Target, a polymerase beta nucleotidyltransferase domain-containing protein from Candidatus Shapirobacteria (possibly a single domain of it): MKKIYKNIALKYASILNKNGINVDALYLFGSRIKGTNDKYSDLDTCIVSKSFGEDRVKNSADLYFYTKNASPLIEPHPFSLTDFKDKSNDFAQEIQKTGVRII

Starting binder, a 121-residue nanobody: QVQLQESGGGLVQAGGSLRLSCAASRSLSSRSIMNWYRQPPGMQRELVATITDDDDTKYADSVKGRFTISRDRARNTVYLQMNSLKPEDTGVYYCNAIEFYRRPPGKSKYWGQGTQVTVSS

Computed backbone of the complex, before any changes:
Amino acid sequence: MKKIYKNIALKYASILNKNGINVDALYLFGSRIKGTNDKYSDLDTCIVSKSFGEDRVKNSADLYFYTKNASPLIEPHPFSLTDFKDKSNDFAQEIQKTGVRII
Amino acid sequence: QVQLQESGGGLVQAGGSLRLSCAASRSLSSRSIMNWYRQPPGMQRELVATITDDDDTKYADSVKGRFTISRDRARNTVYLQMNSLKPEDTGVYYCNAIEFYRRPPGKSKYWGQGTQVTVSS
Repeated sequence: MKKIYKNIALKYASILNKNGINVDALYLFGSRIKGTNDKYSDLDTCIVSKSFGEDRVKNSADLYFYTKNASPLIEPHPFSLTDFKDKSNDFAQEIQKTGVRII
Repeated sequence: QVQLQESGGGLVQAGGSLRLSCAASRSLSSRSIMNWYRQPPGMQRELVATITDDDDTKYADSVKGRFTISRDRARNTVYLQMNSLKPEDTGVYYCNAIEFYRRPPGKSKYWGQGTQVTVSS
């Protein structure tokens, strides 16, 4: 994993925390982490937060809003603590298997 | 699957106003986010304004109070009303849409080609 991706993720987490979105965990995943990306690929960023409610669109809107202070590469993916721990959540399980935990 | 077309850019004097439009080729789902971004000369693209499917809005601090994002659902169009324009508002303005799906969970992102806004002093 390139150091630039870790630096972007840490900056993003700092911004989120300062703005009332508690970052309980952060995973980077997807093509840039697998090494299958091109120069236009997103940096898939999983944010696990106790601050997130059930409305994924609103949680996502908040996450997209704060990319303005970190990097336009970020493609955010919000998870509540409950959803991320849910063993039946295939997406959460895939992120835990194939992603890199930064926070 | 969705084409976004911006219009309404141009040259305007400082203190002036412009209204940008972003027409979508079809209705977006009720699970969507529409954004305006801008790219100033020699700088990275930055988010300016956002509107969610329930018409909740947010603005970058640099434009708050001067810019207003709004929507006409009948015309599949999102607007950015830009008032009290400053030279630092100069850049290419891009419309962006995000549609969310439930089964399986996922999303699609769409970008327009951009429209130039130039604010002269």

The site centered on a helical face of the target, running from R56 to Y66, with loop residue D55 and strand residues E75 to H77 nearby. All structures and outcomes described here came from computation, and none was measured in the laboratory. Numbering is sequential along each chain and follows no antibody scheme. Substitutions were always made in the binder, on the baseline, meaning the best design up to that round.

In round 1, Y59K/K109P was computed to be highly unfavorable. In the starting design, binder Y59 in CDR2 had only grazed target F65, while K109 in CDR3 had formed a salt bridge with target E75. Proline cannot supply that charge and restricts the backbone, but the variant could not be placed reliably, and neither substitution could be singled out.

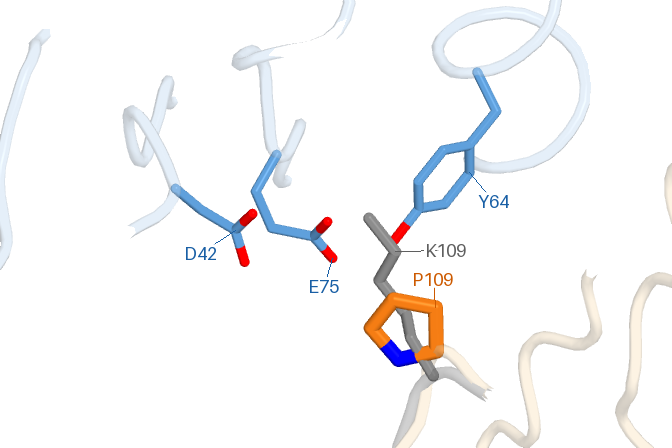
K109P laid onto the earlier design's pose near target D42, Y64 and E75, with the old side chain gray, the new one orange and target residues blue. Each close-up shows one of several predicted models, with close polar atoms joined by dashes; the text counts only contacts that most of the models share.

Round 2 introduced I33R/D54W, which underperformed severely in silico. Binder I33 in CDR1 had rested against target V57, S60 and A61, and D54 in CDR2 had paired with target K58. No dependable binding geometry emerged, possibly because a long, charged residue suited that compact, largely nonpolar patch poorly.

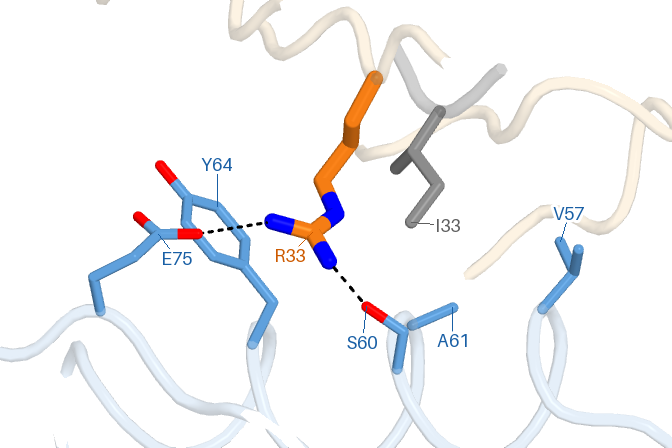
I33R with target V57, S60, A61, Y64 and E75.

I98W/G106Y, in round 3, was predicted to bind far more weakly. Within CDR3, I98 had lain against target Y64, and G106 had brushed target R56. Both substitutions added considerable bulk, so crowding was plausible, though the variant's placement was too uncertain to show it.

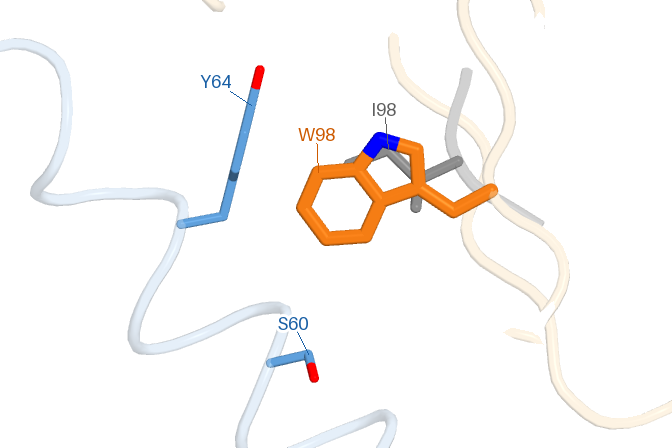
I98W with target S60 and Y64.

In round 4, F100W alone proved strongly unfavorable in the computation. This CDR3 phenylalanine had covered target V57 and S60. With tryptophan the complex was not modelled convincingly, suggesting little room for the larger ring system.

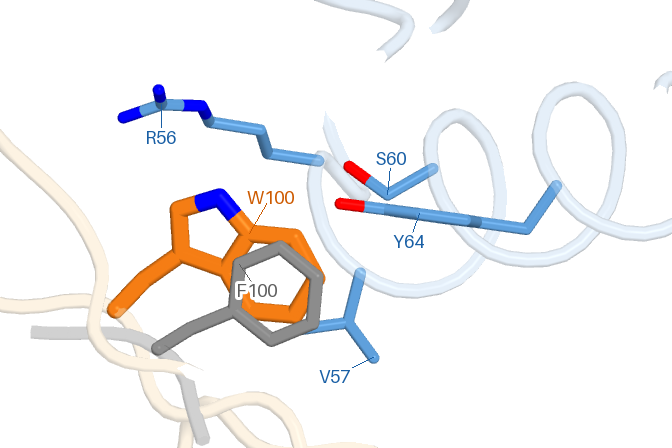
F100W with target R56, V57, S60 and Y64.

Round 5 combined I33W/Y59M and underperformed by a wide margin in silico. Again no trustworthy arrangement was found. Tryptophan may have been too large for the surface at target V57, S60 and A61, although the change at binder position 59, beside target F65, could also have contributed. The starting design remained the baseline.

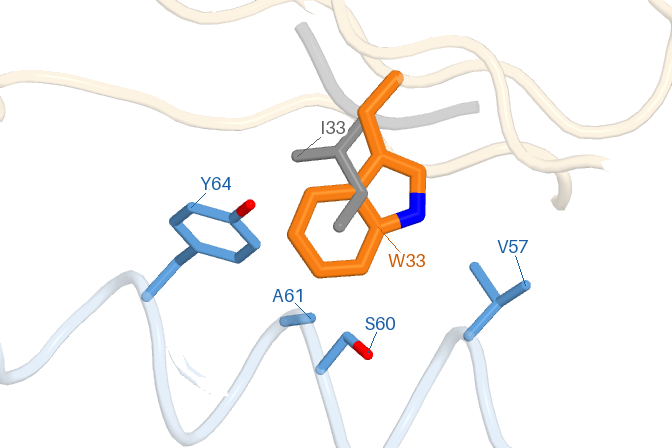
I33W with target V57, S60, A61 and Y64.

R31E/D54T, in round 6, was predicted to bind more tightly. In CDR1, R31 had held a positive charge close to target R56, and glutamate removed that pairing while keeping the contact with target V57. Binder T54 gave up the salt bridge to target K58 and lightly touched target D55, while binder D53 gained contact with target V57. Relief of charge repulsion was a likely explanation, though the two effects were not separated. Both substitutions entered the baseline.

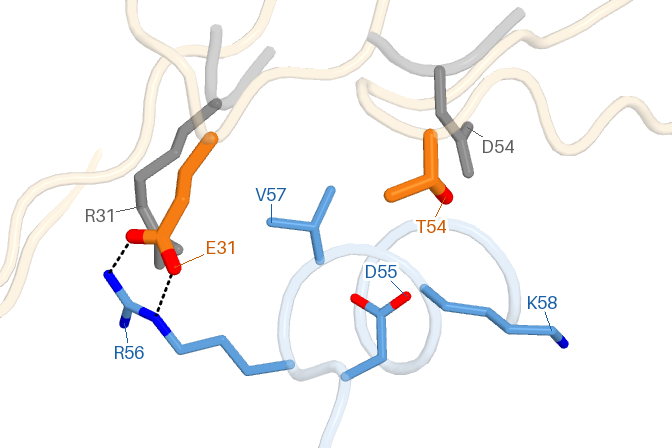
R31E/D54T with target D55, R56, V57 and K58.

In round 7, F100L performed about the same as the baseline in silico. Leucine kept the contact with target V57 but lost that with S60. An aromatic ring therefore appeared dispensable here, provided the replacement was hydrophobic and no larger. F100 was retained.

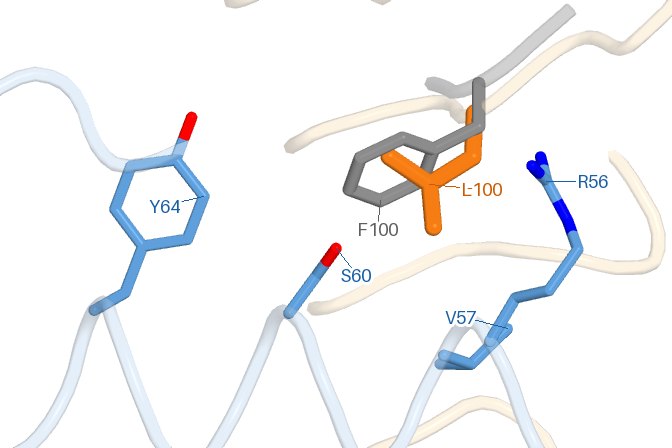
F100L with target R56, V57, S60 and Y64.

For Y59M/K109Q in round 8, the computed effect was unfavorable. Methionine, like the tyrosine before it, made only marginal contact with target F65. Neutral glutamine lost the salt bridge to target E75 and merely skimmed that residue and Y64, making position 109 the likelier source of the decline.

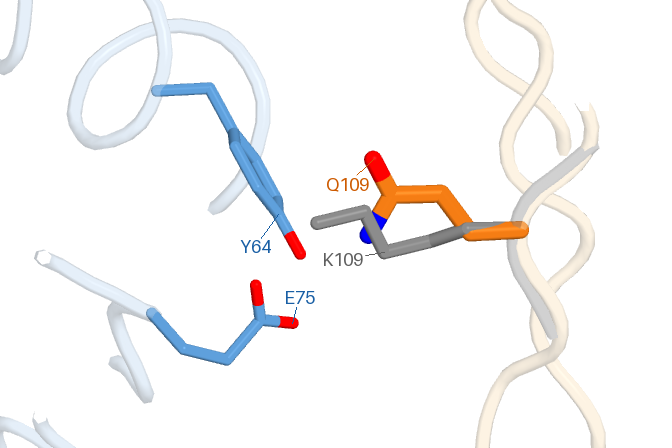
K109Q with target Y64 and E75.

Round 9 tested I33L/I98N, which underperformed in silico. Binder L33 kept the contacts with target V57, S60 and A61 and reached Y64, while N98 stayed against that tyrosine and added a hydrogen bond to it. Binder K109 also gained a salt bridge to target D42. These contacts did not explain the decline, although partly burying a polar amide can cost more than a hydrogen bond repays.

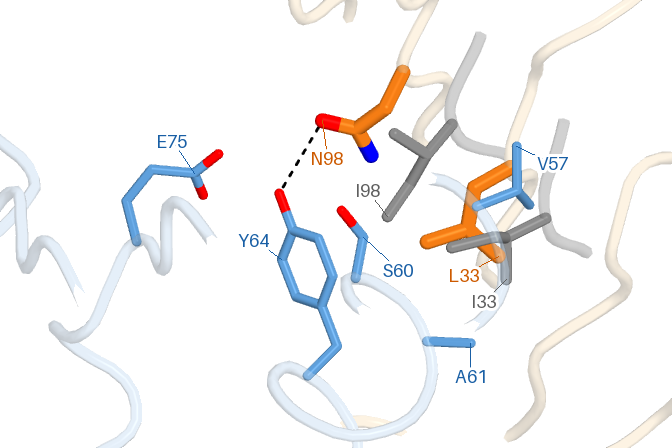
I33L/I98N with target V57, S60, A61, Y64 and E75.

With K58E/K109H in round 10, predicted binding was much weaker. Binder K58 in CDR2 had formed a salt bridge with target D62, and glutamate kept only the contact with target F65. Histidine hydrogen-bonded to target Y64 and E75 but no longer formed a salt bridge. Removing positive charge opposite both acidic residues probably accounted for the loss, in unknown shares.

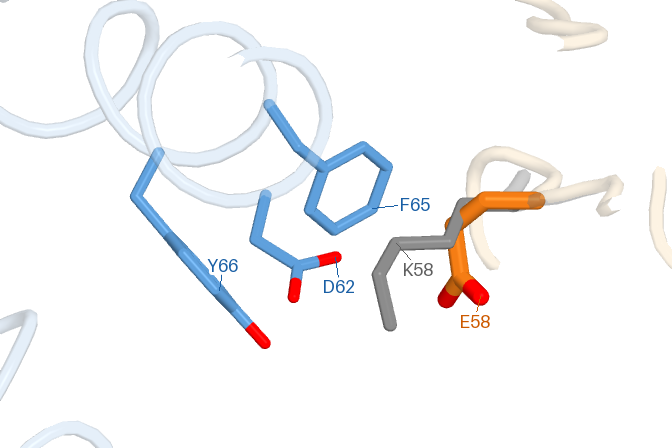
K58E with target D62, F65 and Y66.

In round 11, K107R outperformed the baseline in silico. The CDR3 lysine had formed a salt bridge with target E75 and hydrogen bonds to target Y64 and the P76 backbone. Arginine preserved these and added a hydrogen bond to target H77, presumably because its broad guanidinium group can donate in several directions. Binder K109 also settled against target Y64. R107 was carried forward.

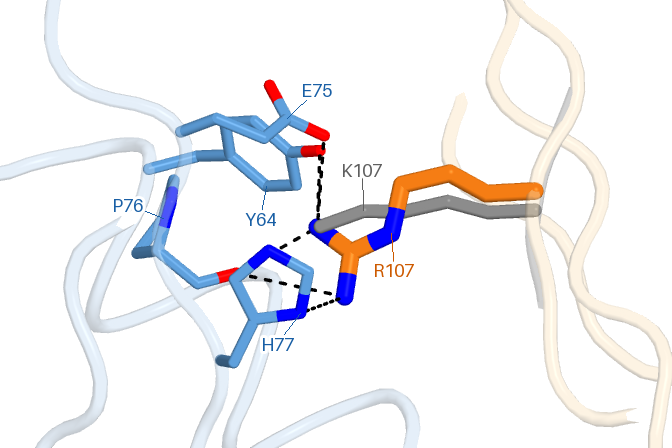
K107R with target Y64, E75, P76 and H77.

E31R/I33L, in round 12, was computed to be unfavorable. The restored arginine made only glancing contact with target R56 and V57, and leucine held target A61 but lost V57 and S60. Either the returning positive charge or the altered branching at position 33 could have been responsible.

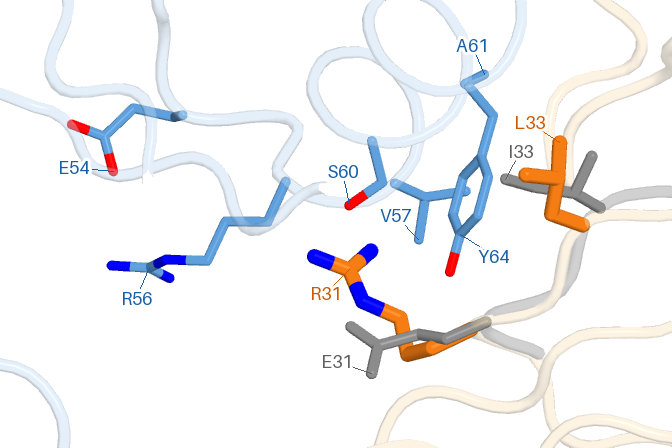
E31R/I33L with target E54, R56, V57, S60, A61 and Y64.

Round 13 made the single substitution I33Y, and binding was predicted to be far weaker. Tyrosine retained the contacts with target V57, S60 and A61, reached Y64 and hydrogen-bonded to S60. Binder E31 gained a salt bridge with target R56 but left V57, and binder D56 lost contact with target K58. The contacts alone did not explain so large a drop, but the ring may have displaced neighboring loops.

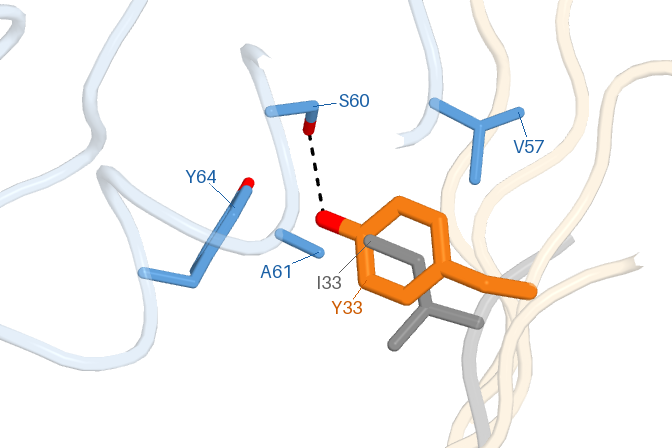
I33Y with target V57, S60, A61 and Y64.

In round 14, D53S/D56S was computed to be favorable. The CDR2 serines behaved much as the aspartates had, with S53 grazing target V57 and S56 resting against target K58. Nearby, binder T52 gained contact with target V57 and T54 with target D55, while binder F100 reached target Y64. Shedding negative charge may have let the loop sit closer to acidic D55. The pair joined the baseline.

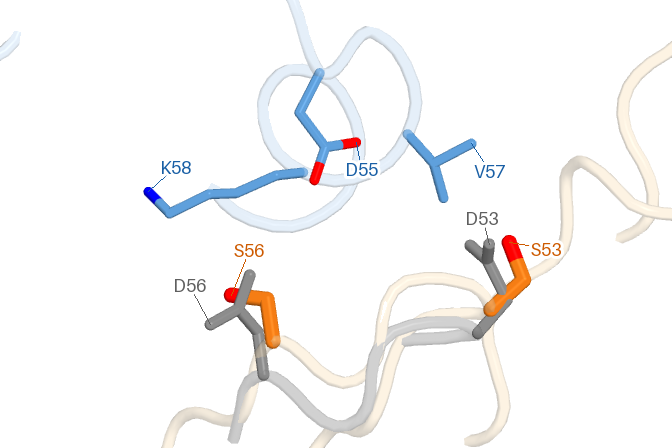
D53S/D56S with target D55, V57 and K58.

I98W, made alone in round 15, underperformed heavily in silico. Tryptophan still touched target Y64, but binder R107 lost its hydrogen bonds to target H77 and the P76 backbone, and binder K109 came away from Y64. The extra bulk apparently disturbed the surrounding CDR3 network, consistent with round 3.

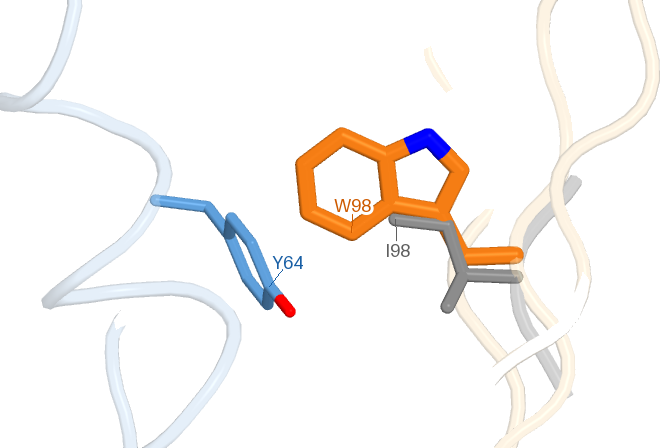
I98W with target Y64.

The reversion R107K in round 16 was predicted to bind more weakly. Lysine maintained the salt bridge with target E75 and the hydrogen bonds to Y64 and P76, but lost the bond to H77 and the packing against Y64. This mirrored round 11 and suggested that arginine's shape mattered beyond its charge.

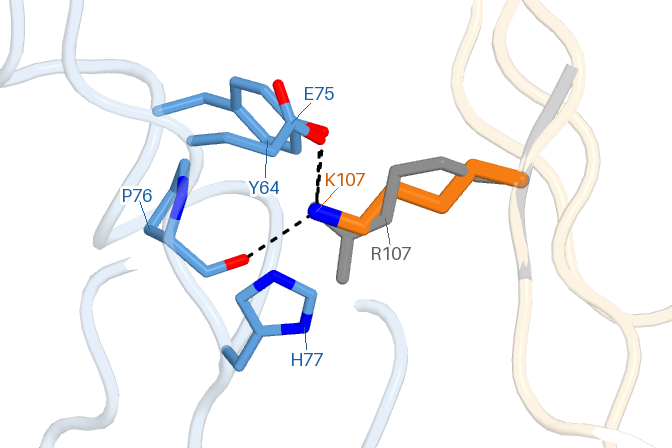
R107K with target Y64, E75, P76 and H77.

In round 17, the reversion T54D had an unfavorable computed effect. Threonine had by then been hydrogen-bonded to target D55, whereas aspartate set one negative charge beside another. Binder S56 also lost contact with target K58, and binder K109 with target Y64. The result supported a neutral hydroxyl side chain at position 54.

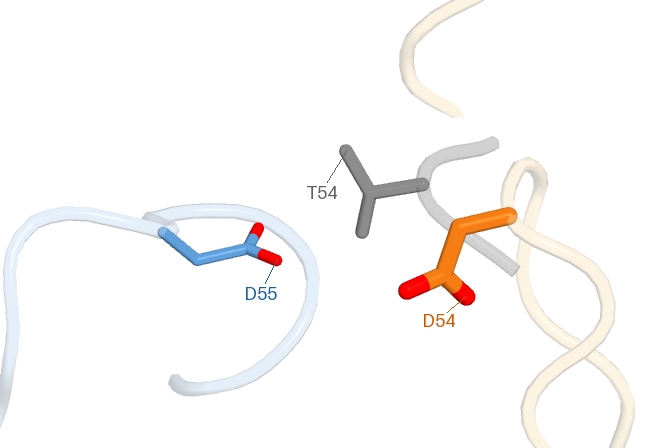
T54D with target D55.

The best design overall was that of round 14, carrying R31E/D53S/D54T/D56S/K107R. It far outperformed the starting nanobody in silico, and its interface was modelled with confidence.

Final sequence: QVQLQESGGGLVQAGGSLRLSCAASRSLSSESIMNWYRQPPGMQRELVATITSTDSTKYADSVKGRFTISRDRARNTVYLQMNSLKPEDTGVYYCNAIEFYRRPPGRSKYWGQGTQVTVSS

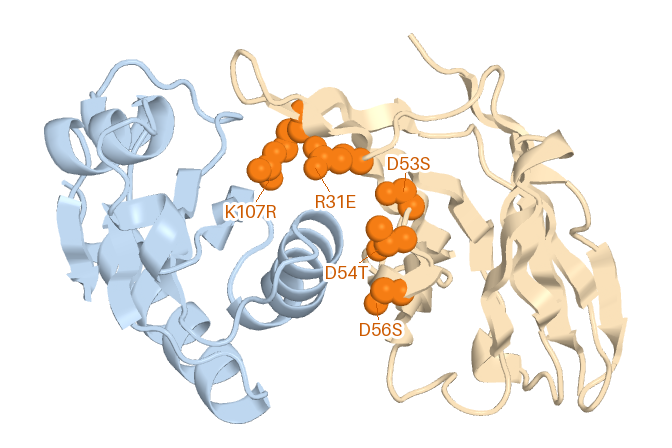
The final complex, with the target pale blue, the binder pale orange and side chains that differ from the start as orange spheres.

The predictions favored a binder with moderately sized hydrophobic side chains over the target's helical face. Binder I33 covered target V57, S60 and A61, I98 met Y64, and F100 spanned S60 and Y64, with leucine a comparable alternative at position 100. Framework L47 against target F65 and CDR3 P105 against target F91 also contributed contacts but were never varied.

Around that core, the models preferred matched charges. Arginine at binder position 107 engaged target Y64, E75, P76 and H77. Binder K109 paired with target E75, K58 with target D62, and E31 with target R56, although these positions were only changed alongside others. Near target D55, V57 and K58, small neutral polar residues were favored, namely threonine at binder position 54 and, as a pair, serines at 53 and 56.

The predictions argued against larger aromatic residues at binder positions 33, 98 and 100, against aspartate facing target D55 and, less directly, against removing the lysines opposite target D62 and E75. Added hydrogen bonds did not by themselves bring better computed outcomes.